# Nanobody substitutions against a Rhodospirillales short-chain dehydrogenase/reductase

Target, short-chain dehydrogenase/reductase SDR from Rhodospirillales: MKPVTSADGIVWITGASSGIGRALAEAHVAQGWRVAITARREAELRALAETHPSRIIVAPADVTDPDSVREAVNTITRDGPIARAILNAGTYERDTAETFTADRLRRQVELNLLGTARGLELVMPAMIARKRGQIALMSSLAGLAGLPGSVSYSATKAALIATAEALKFDLDRHGVAISAICPGFVKSPLTANNRFPMPFLMETDAAARAILRGLDAGRFLIAFPEGLARPLRILRLLPHAAFFPLVARFTGSRTPGRAEPDPES

Starting nanobody, numbered sequentially along the chain: QVKLQESGGGLVQPGGSLRLSCASSVPIDRFINVGWYRQAPGKQRELVAGITAFDFRNYADSVKGRFTISRDDAKNTVFLQMNSLTTEDTAVYYCNAVDLDYSDETEYWGQGTQVTVSS

All structures and binding outcomes here are computed predictions, with no measured affinities behind them.

## p.Asp104Phe

Q: The starting nanobody has no reliable pose, so its contacts are unknown. What does p.Asp104Phe, an acid-to-aromatic swap in CDR3, do?

A: It is predicted to be tolerated, with no gain. The pose remains uncertain, and the starting design stays as the parent sequence.

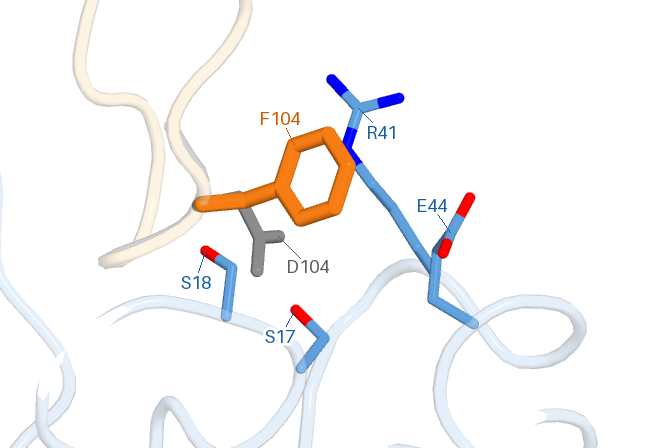
Binder p.Asp104Phe near target Ser17, Ser18, Arg41 and Glu44, with the old side chain gray, the new one orange and target residues blue. Here and below, any dashes link polar atoms that lie close in one sampled model; the text follows the consensus of the predictions, so the two can differ.

## p.Ser103Gln

Q: Ser103 in CDR3 also has no established partner. How does the longer amide of p.Ser103Gln fare?

A: Predicted affinity is lower. Without a trustworthy pose, contacts cannot explain why.

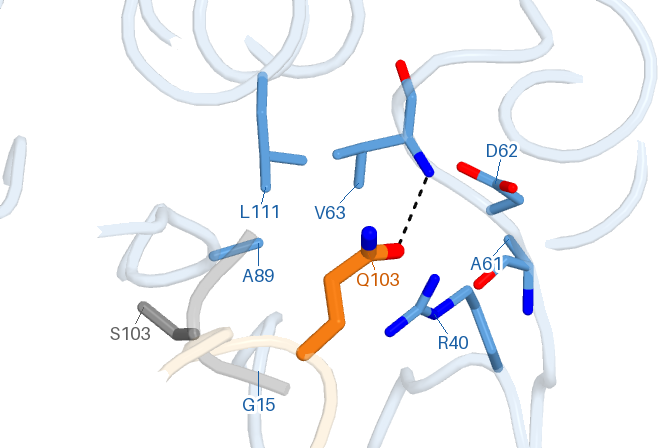
Binder p.Ser103Gln near target Arg40, Asp62 and Val63, with the old binder laid onto the new pose.

## p.Phe56Trp, p.Asp101Asn, p.Tyr102Ser, p.Asp104Ile

Q: With contacts still unknown, p.Phe56Trp enlarges a CDR2 ring, while p.Asp101Asn, p.Tyr102Ser and p.Asp104Ile strip two charges and a ring from CDR3. What follows?

A: The combination is predicted to be damaging. No dependable pose emerges, and no single substitution can be blamed.

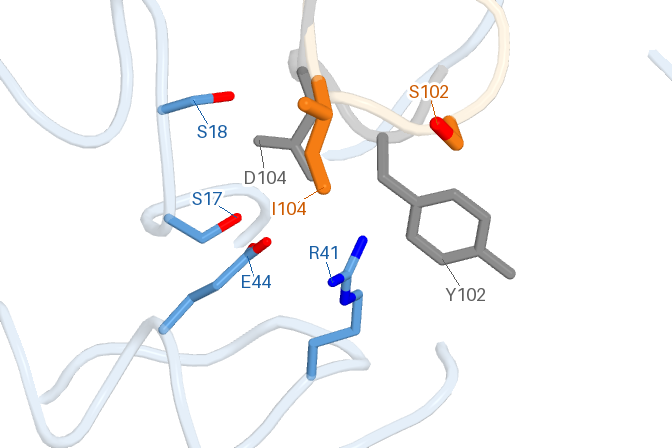
Binder p.Tyr102Ser and p.Asp104Ile with target Ser17, Ser18, Arg41 and Glu44, the old binder laid onto the new pose.

## p.Thr52Ser, p.Tyr102Ser, p.Ser103Asn, p.Asp104Gln

Q: What happens when p.Thr52Ser in CDR2 joins p.Tyr102Ser, p.Ser103Asn and p.Asp104Gln in CDR3, placing neutral polar residues at four sites without known partners?

A: This mutant has lower predicted affinity and no reliable pose. Like the previous one it loses binder Tyr102, which is suggestive but isolates nothing.

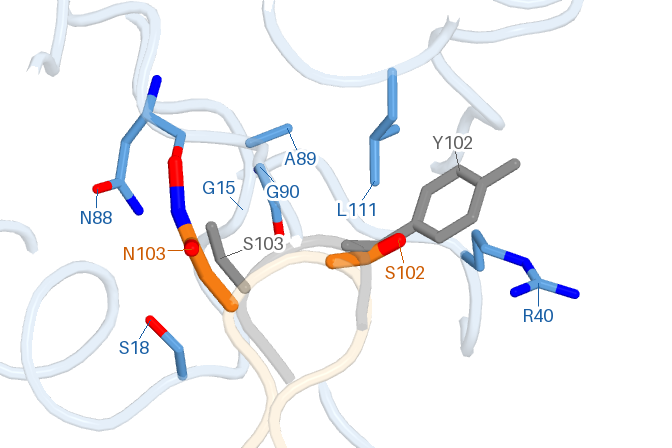
Binder p.Tyr102Ser and p.Ser103Asn near target Ser18, Arg40, Gly90 and Leu111.

## p.Phe56Trp

Q: Phe56 in CDR2 has no assignable contacts yet. What does p.Phe56Trp do alone?

A: The larger ring is predicted to be tolerated, but the pose stays unresolved and the parent sequence is kept. The earlier loss with this substitution probably involved the accompanying CDR3 changes.

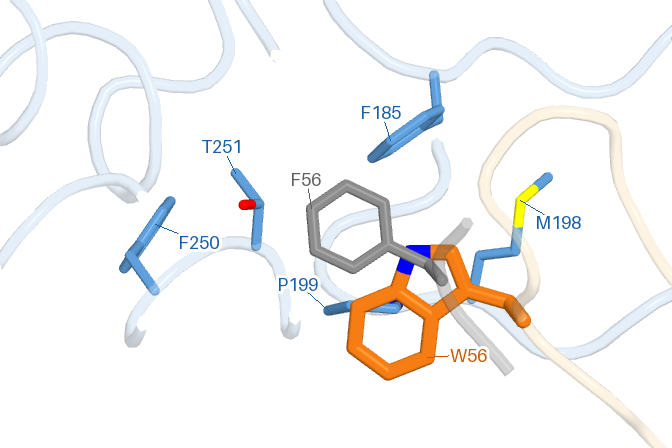
Binder p.Phe56Trp near target Phe185, Met198 and Pro199.

## p.Leu100Trp

Q: Leu100 in CDR3 likewise has no known partner. How does p.Leu100Trp, replacing a branched side chain with a broad ring, fare?

A: Predicted affinity is higher, and this mutant becomes the parent sequence. A pose can now be read: Trp100 rests against target Gly90, Thr91 and Tyr92, and its backbone hydrogen-bonds to Thr91. The flat indole probably covers this loop better than leucine, anchoring CDR3.

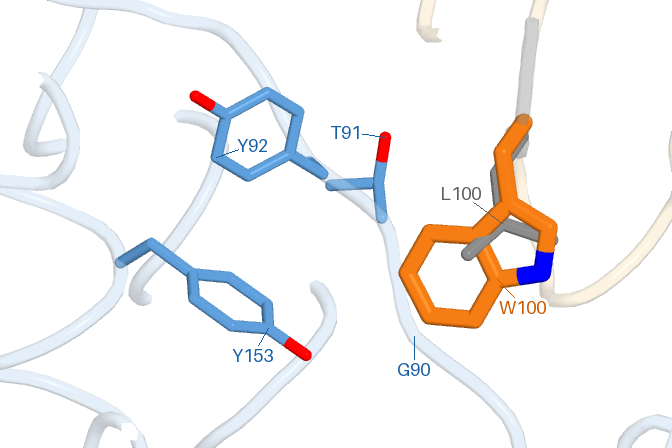
Binder p.Leu100Trp with target Gly90, Thr91, Tyr92 and Tyr153.

## p.Gly50Ile, p.Phe56Glu, p.Asp101Phe, p.Tyr102Asp

Q: In CDR2, Gly50 grazes target Phe196, and Phe56 lies against target Phe185, Met198 and Pro199. In CDR3, Asp101 bonds to target Thr91 and Arg107, while Tyr102 nestles among target Arg40, Asp62, Val63, Thr64 and Leu111. What comes of combining p.Gly50Ile, p.Phe56Glu, p.Asp101Phe and p.Tyr102Asp?

A: Predicted affinity is far lower, and the pose becomes unreliable. Two packed rings turn into acids and a salt bridge loses its acid, so several causes are plausible.

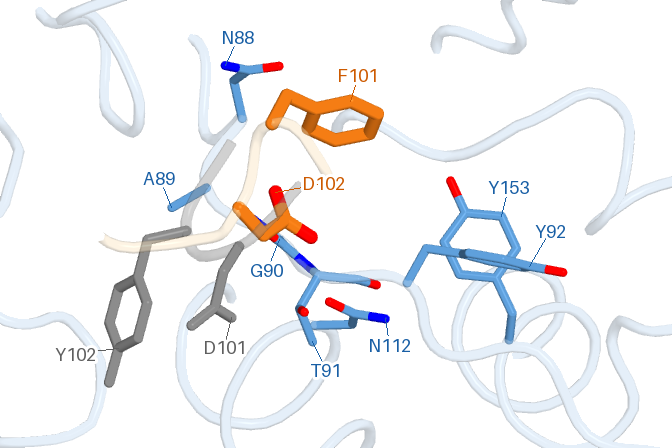
Binder p.Tyr102Asp and p.Asp101Phe near target Gly90, Thr91 and Tyr92, with the mutant laid onto the earlier pose.

## p.Thr106Asp

Q: Thr106 in CDR3 hydrogen-bonds to target Arg41. What is the effect of placing a negative charge there with p.Thr106Asp?

A: It is predicted to be severely damaging, leaving no dependable pose. The contacts do not explain this, although another acid beside binder Asp104, Glu105 and Glu107 may be unfavorable. A nearby arginine does not guarantee a useful salt bridge.

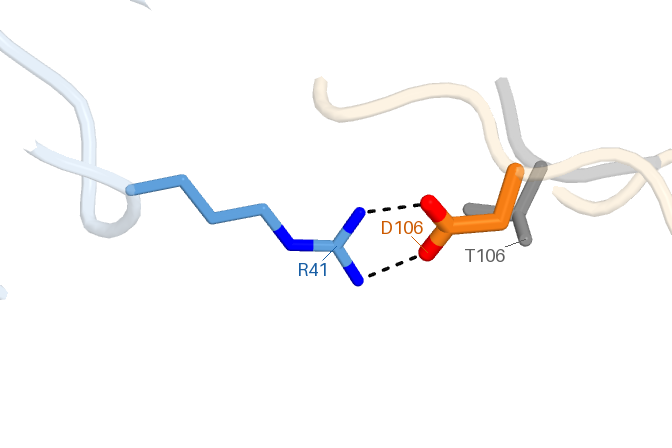
Binder p.Thr106Asp beside target Arg41.

## p.Arg30Lys, p.Asp55Asn, p.Asp101Val, p.Glu105Asp

Q: Arg30 in CDR1 touches target Glu93, and Asp55 in CDR2 pairs with target Arg94 and Arg258. In CDR3, Asp101 bonds to target Thr91 and Arg107, and Glu105 to target Ser18 and Ser188. How do p.Arg30Lys, p.Asp55Asn, p.Asp101Val and p.Glu105Asp fare together?

A: Predicted affinity falls steeply, and no clear pose survives. Neutralizing two acids that pair with target arginines is a likely cause, though the substitutions cannot be separated.

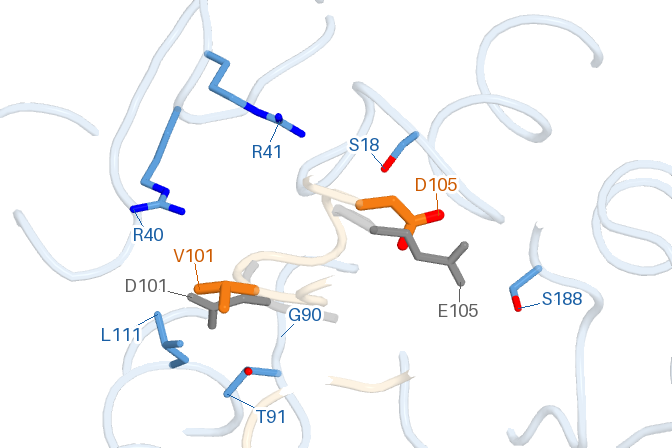
Binder p.Glu105Asp and p.Asp101Val near target Ser18, Thr91 and Ser188.

## p.Tyr102Val

Q: Besides packing against target Arg40, Val63 and Leu111, Tyr102 in CDR3 hydrogen-bonds to target Asp62 and Thr64 and pairs backbones with target Gly90. What does p.Tyr102Val do?

A: The substitution is predicted to be highly damaging, and the pose is lost. Valine has neither the reach nor the hydroxyl of tyrosine, and this pocket probably needs a long ring with a polar tip.

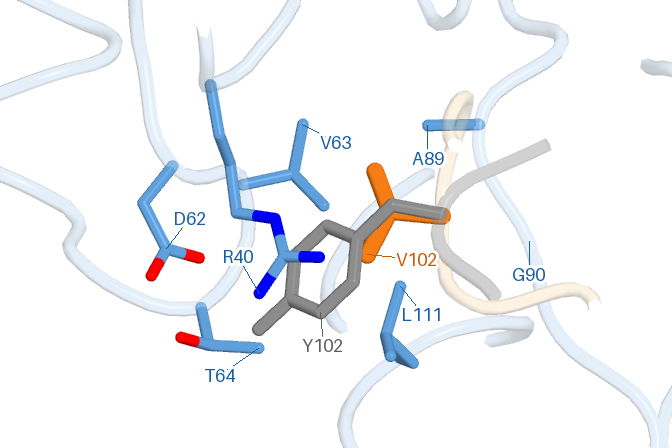
Binder p.Tyr102Val among target Arg40, Asp62, Val63, Thr64 and Leu111.

## p.Ile32His

Q: Ile32 in CDR1 only brushes target Tyr92. What results from the more polar ring of p.Ile32His?

A: Predicted affinity is lower. His32 makes no lasting target contact. Binder Asp104 gains packing against target Arg41, but binder Tyr37 loses a hydrogen bond to target Asn194, and binder Asp55 stops packing against target Arg258. Isoleucine may help position the surrounding loops.

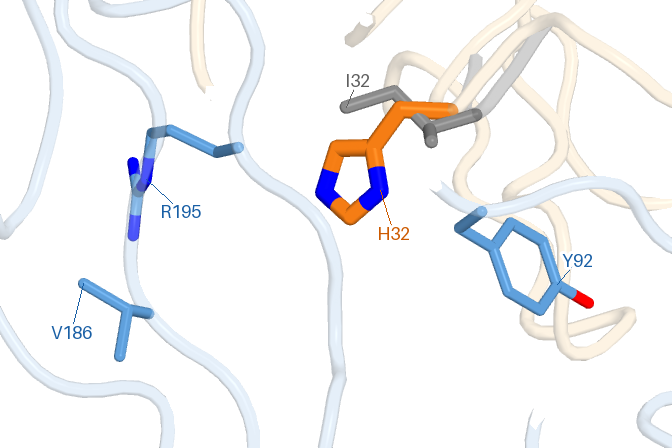
Binder p.Ile32His with target Tyr92, Val186 and Arg195.

## p.Phe56Asp

Q: Phe56 in CDR2 sits against target Phe185, Met198 and Pro199. How does the small carboxylate of p.Phe56Asp fare there?

A: Predicted affinity is much lower, with no reliable pose. This greasy patch probably cannot compensate a charge for losing water. Tryptophan, tolerated earlier in a parent sequence of uncertain pose, at least preserves an aromatic surface.

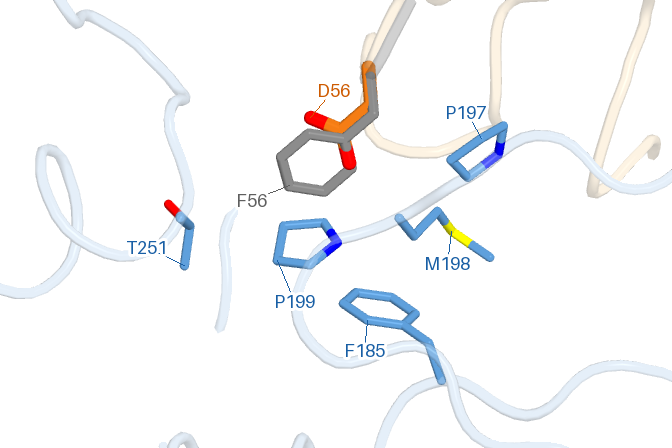
Binder p.Phe56Asp near target Phe185, Met198 and Pro199, with the mutant laid onto the earlier pose.

## p.Asp104Glu

Q: Asp104 in CDR3 hydrogen-bonds to target Ser17 and Ser18, close to the like charge of target Glu44. What does one extra methylene, p.Asp104Glu, change?

A: It is predicted to be advantageous and enters the parent sequence. Glu104 keeps the Ser17 bond and forms salt bridges with target Arg40 and Arg41, while binder Glu105 gains a backbone bond to Arg41. The longer reach apparently outweighs the persisting proximity of Glu44 and lost packing at binder Arg30 and Asp55.

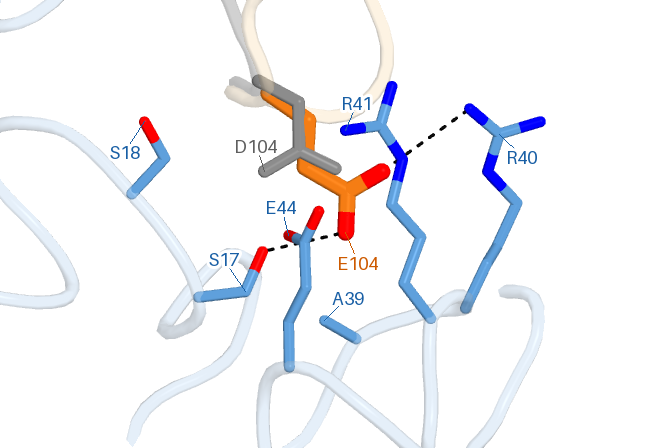
Binder p.Asp104Glu with target Ser17, Ser18, Arg40, Arg41 and Glu44.

## p.Tyr59Val

Q: Tyr59 in CDR2 makes glancing contact with target Pro263. What follows from shrinking it with p.Tyr59Val?

A: The change is predicted to be tolerated, without benefit, and is not carried forward. Val59 has no stable partner. Binder Val98 gains packing against target Thr191, while binder Glu105 loses its bond to target Arg41. Position 59 seems peripheral.

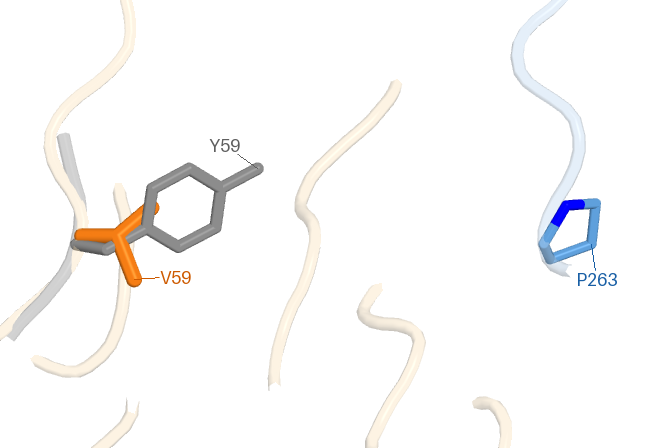
Binder p.Tyr59Val near target Pro263.

## p.Asn33Asp, p.Arg57Ile, p.Asn58Gly, p.Glu105Phe

Q: Asn33 in CDR1 lies against target Thr191 and Phe196. In CDR2, Arg57 skims target Phe196, Pro197 and Glu260, and Asn58 contacts target Arg195 and Phe196. Glu105 in CDR3 bonds to target Arg41 and Ser188 and touches Leu190. What do p.Asn33Asp, p.Arg57Ile, p.Asn58Gly and p.Glu105Phe do together?

A: Predicted affinity is higher, and all four join the parent sequence. Asp33 hydrogen-bonds to target Ser188 and touches Leu190, Ile57 meets target Pro256, and Gly58 makes only faint contact. Phe105 covers target Gly19, Ser188 and Pro189, with a backbone bond to Ser18. Binder Ile32 now packs against target Tyr92, and framework Leu47 against target Leu190 and Phe196. Added nonpolar packing may explain the gain, but no substitution earns individual credit.

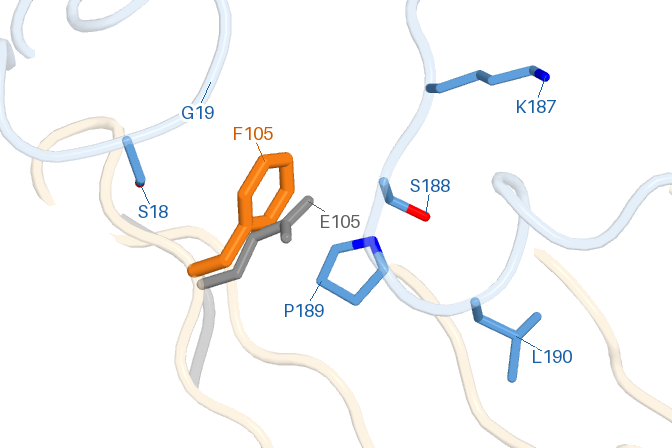
Binder p.Glu105Phe with target Ser18, Gly19, Ser188, Pro189 and Leu190.

## p.Gly50Ile

Q: Gly50 in CDR2 is just within reach of target Leu190 and Phe196. How does adding a hydrophobic side chain through p.Gly50Ile fare?

A: It is predicted to be damaging. Ile50 packs against both residues, and binder Asn96 and Val98 also reach Leu190. However, binder Thr52 loses target Phe196, and framework Arg71 loses its backbone bond to target Gly257. The bulk probably shifts the interface, so new contacts come at the expense of existing ones.

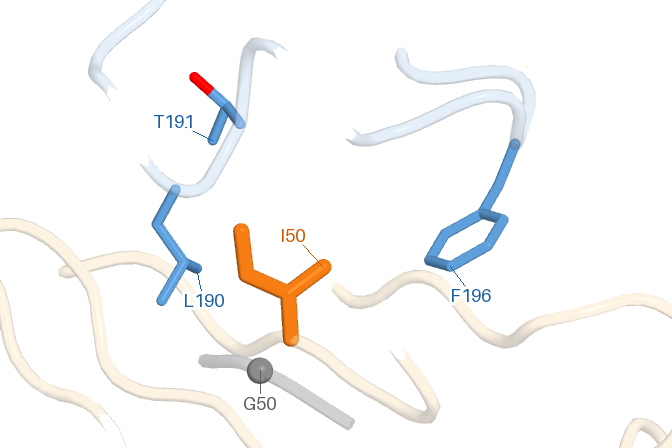
Binder p.Gly50Ile with target Leu190, Thr191 and Phe196.

## p.Asp33Lys

Q: Asp33 in CDR1 hydrogen-bonds to target Ser188 and rests against Leu190. What does the charge reversal p.Asp33Lys do?

A: Predicted affinity drops sharply. Lys33 lies against target Phe196 instead, and binder Leu47, Arg71 and Val98 lose contacts with target Leu190, Gly257 and Pro189, respectively. A long cation seems a poor fit where the short asparagine and aspartate are accommodated.

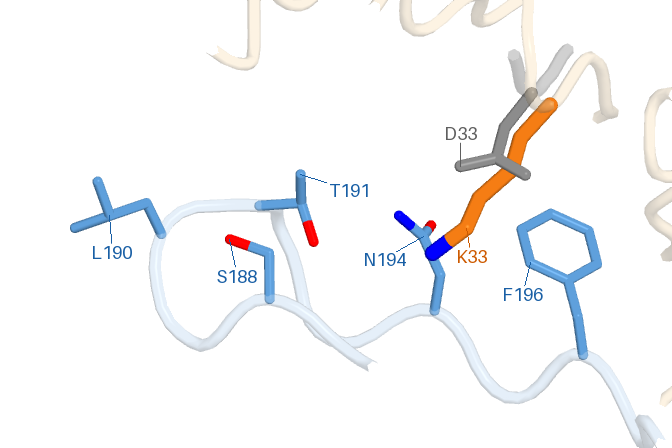
Binder p.Asp33Lys with target Ser188, Leu190 and Phe196.

## What the predictions favor

The best design carries p.Asn33Asp, p.Arg57Ile, p.Asn58Gly, p.Leu100Trp, p.Asp104Glu and p.Glu105Phe. Its predicted affinity is far higher than that of the starting nanobody, and its modelled interface is moderately confident.

Final sequence: QVKLQESGGGLVQPGGSLRLSCASSVPIDRFIDVGWYRQAPGKQRELVAGITAFDFIGYADSVKGRFTISRDDAKNTVFLQMNSLTTEDTAVYYCNAVDWDYSEFTEYWGQGTQVTVSS

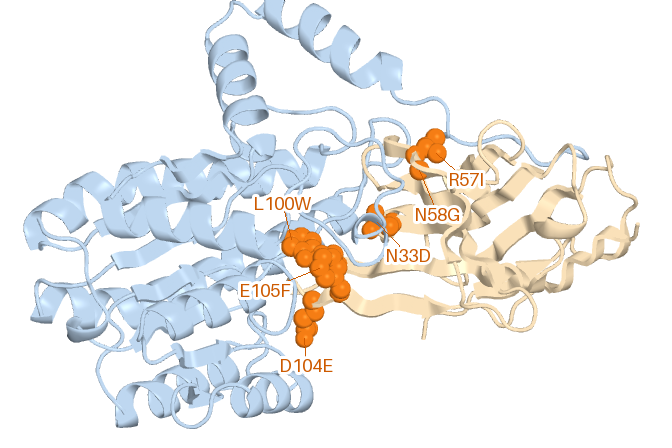
The final complex, with the target pale blue, the binder pale orange and side chains that differ from the start as orange spheres.

The predictions favor three aromatic anchors on the binder: Trp100 against target Gly90 to Tyr92, Tyr102 in the pocket around target Asp62 and Thr64, and Phe56 against target Phe185 and Met198. Phe105 and Ile57 add nonpolar packing, though they are tested only within a group.

Acids suit sites where they reach a partner. Binder Glu104 pairs with target Arg40 and Arg41, and Asp33 bonds to target Ser188. The model also pairs binder Asp101 with target Arg107 and Asp55 with target Arg94, although neither is changed alone.

The predictions also favor keeping binder Ile32, Gly50, Ser103 and Thr106. The changes to avoid are shrinking Tyr102, placing an acid at 56 or 106, adding bulk at 50 or 103, and introducing histidine at 32 or lysine at 33.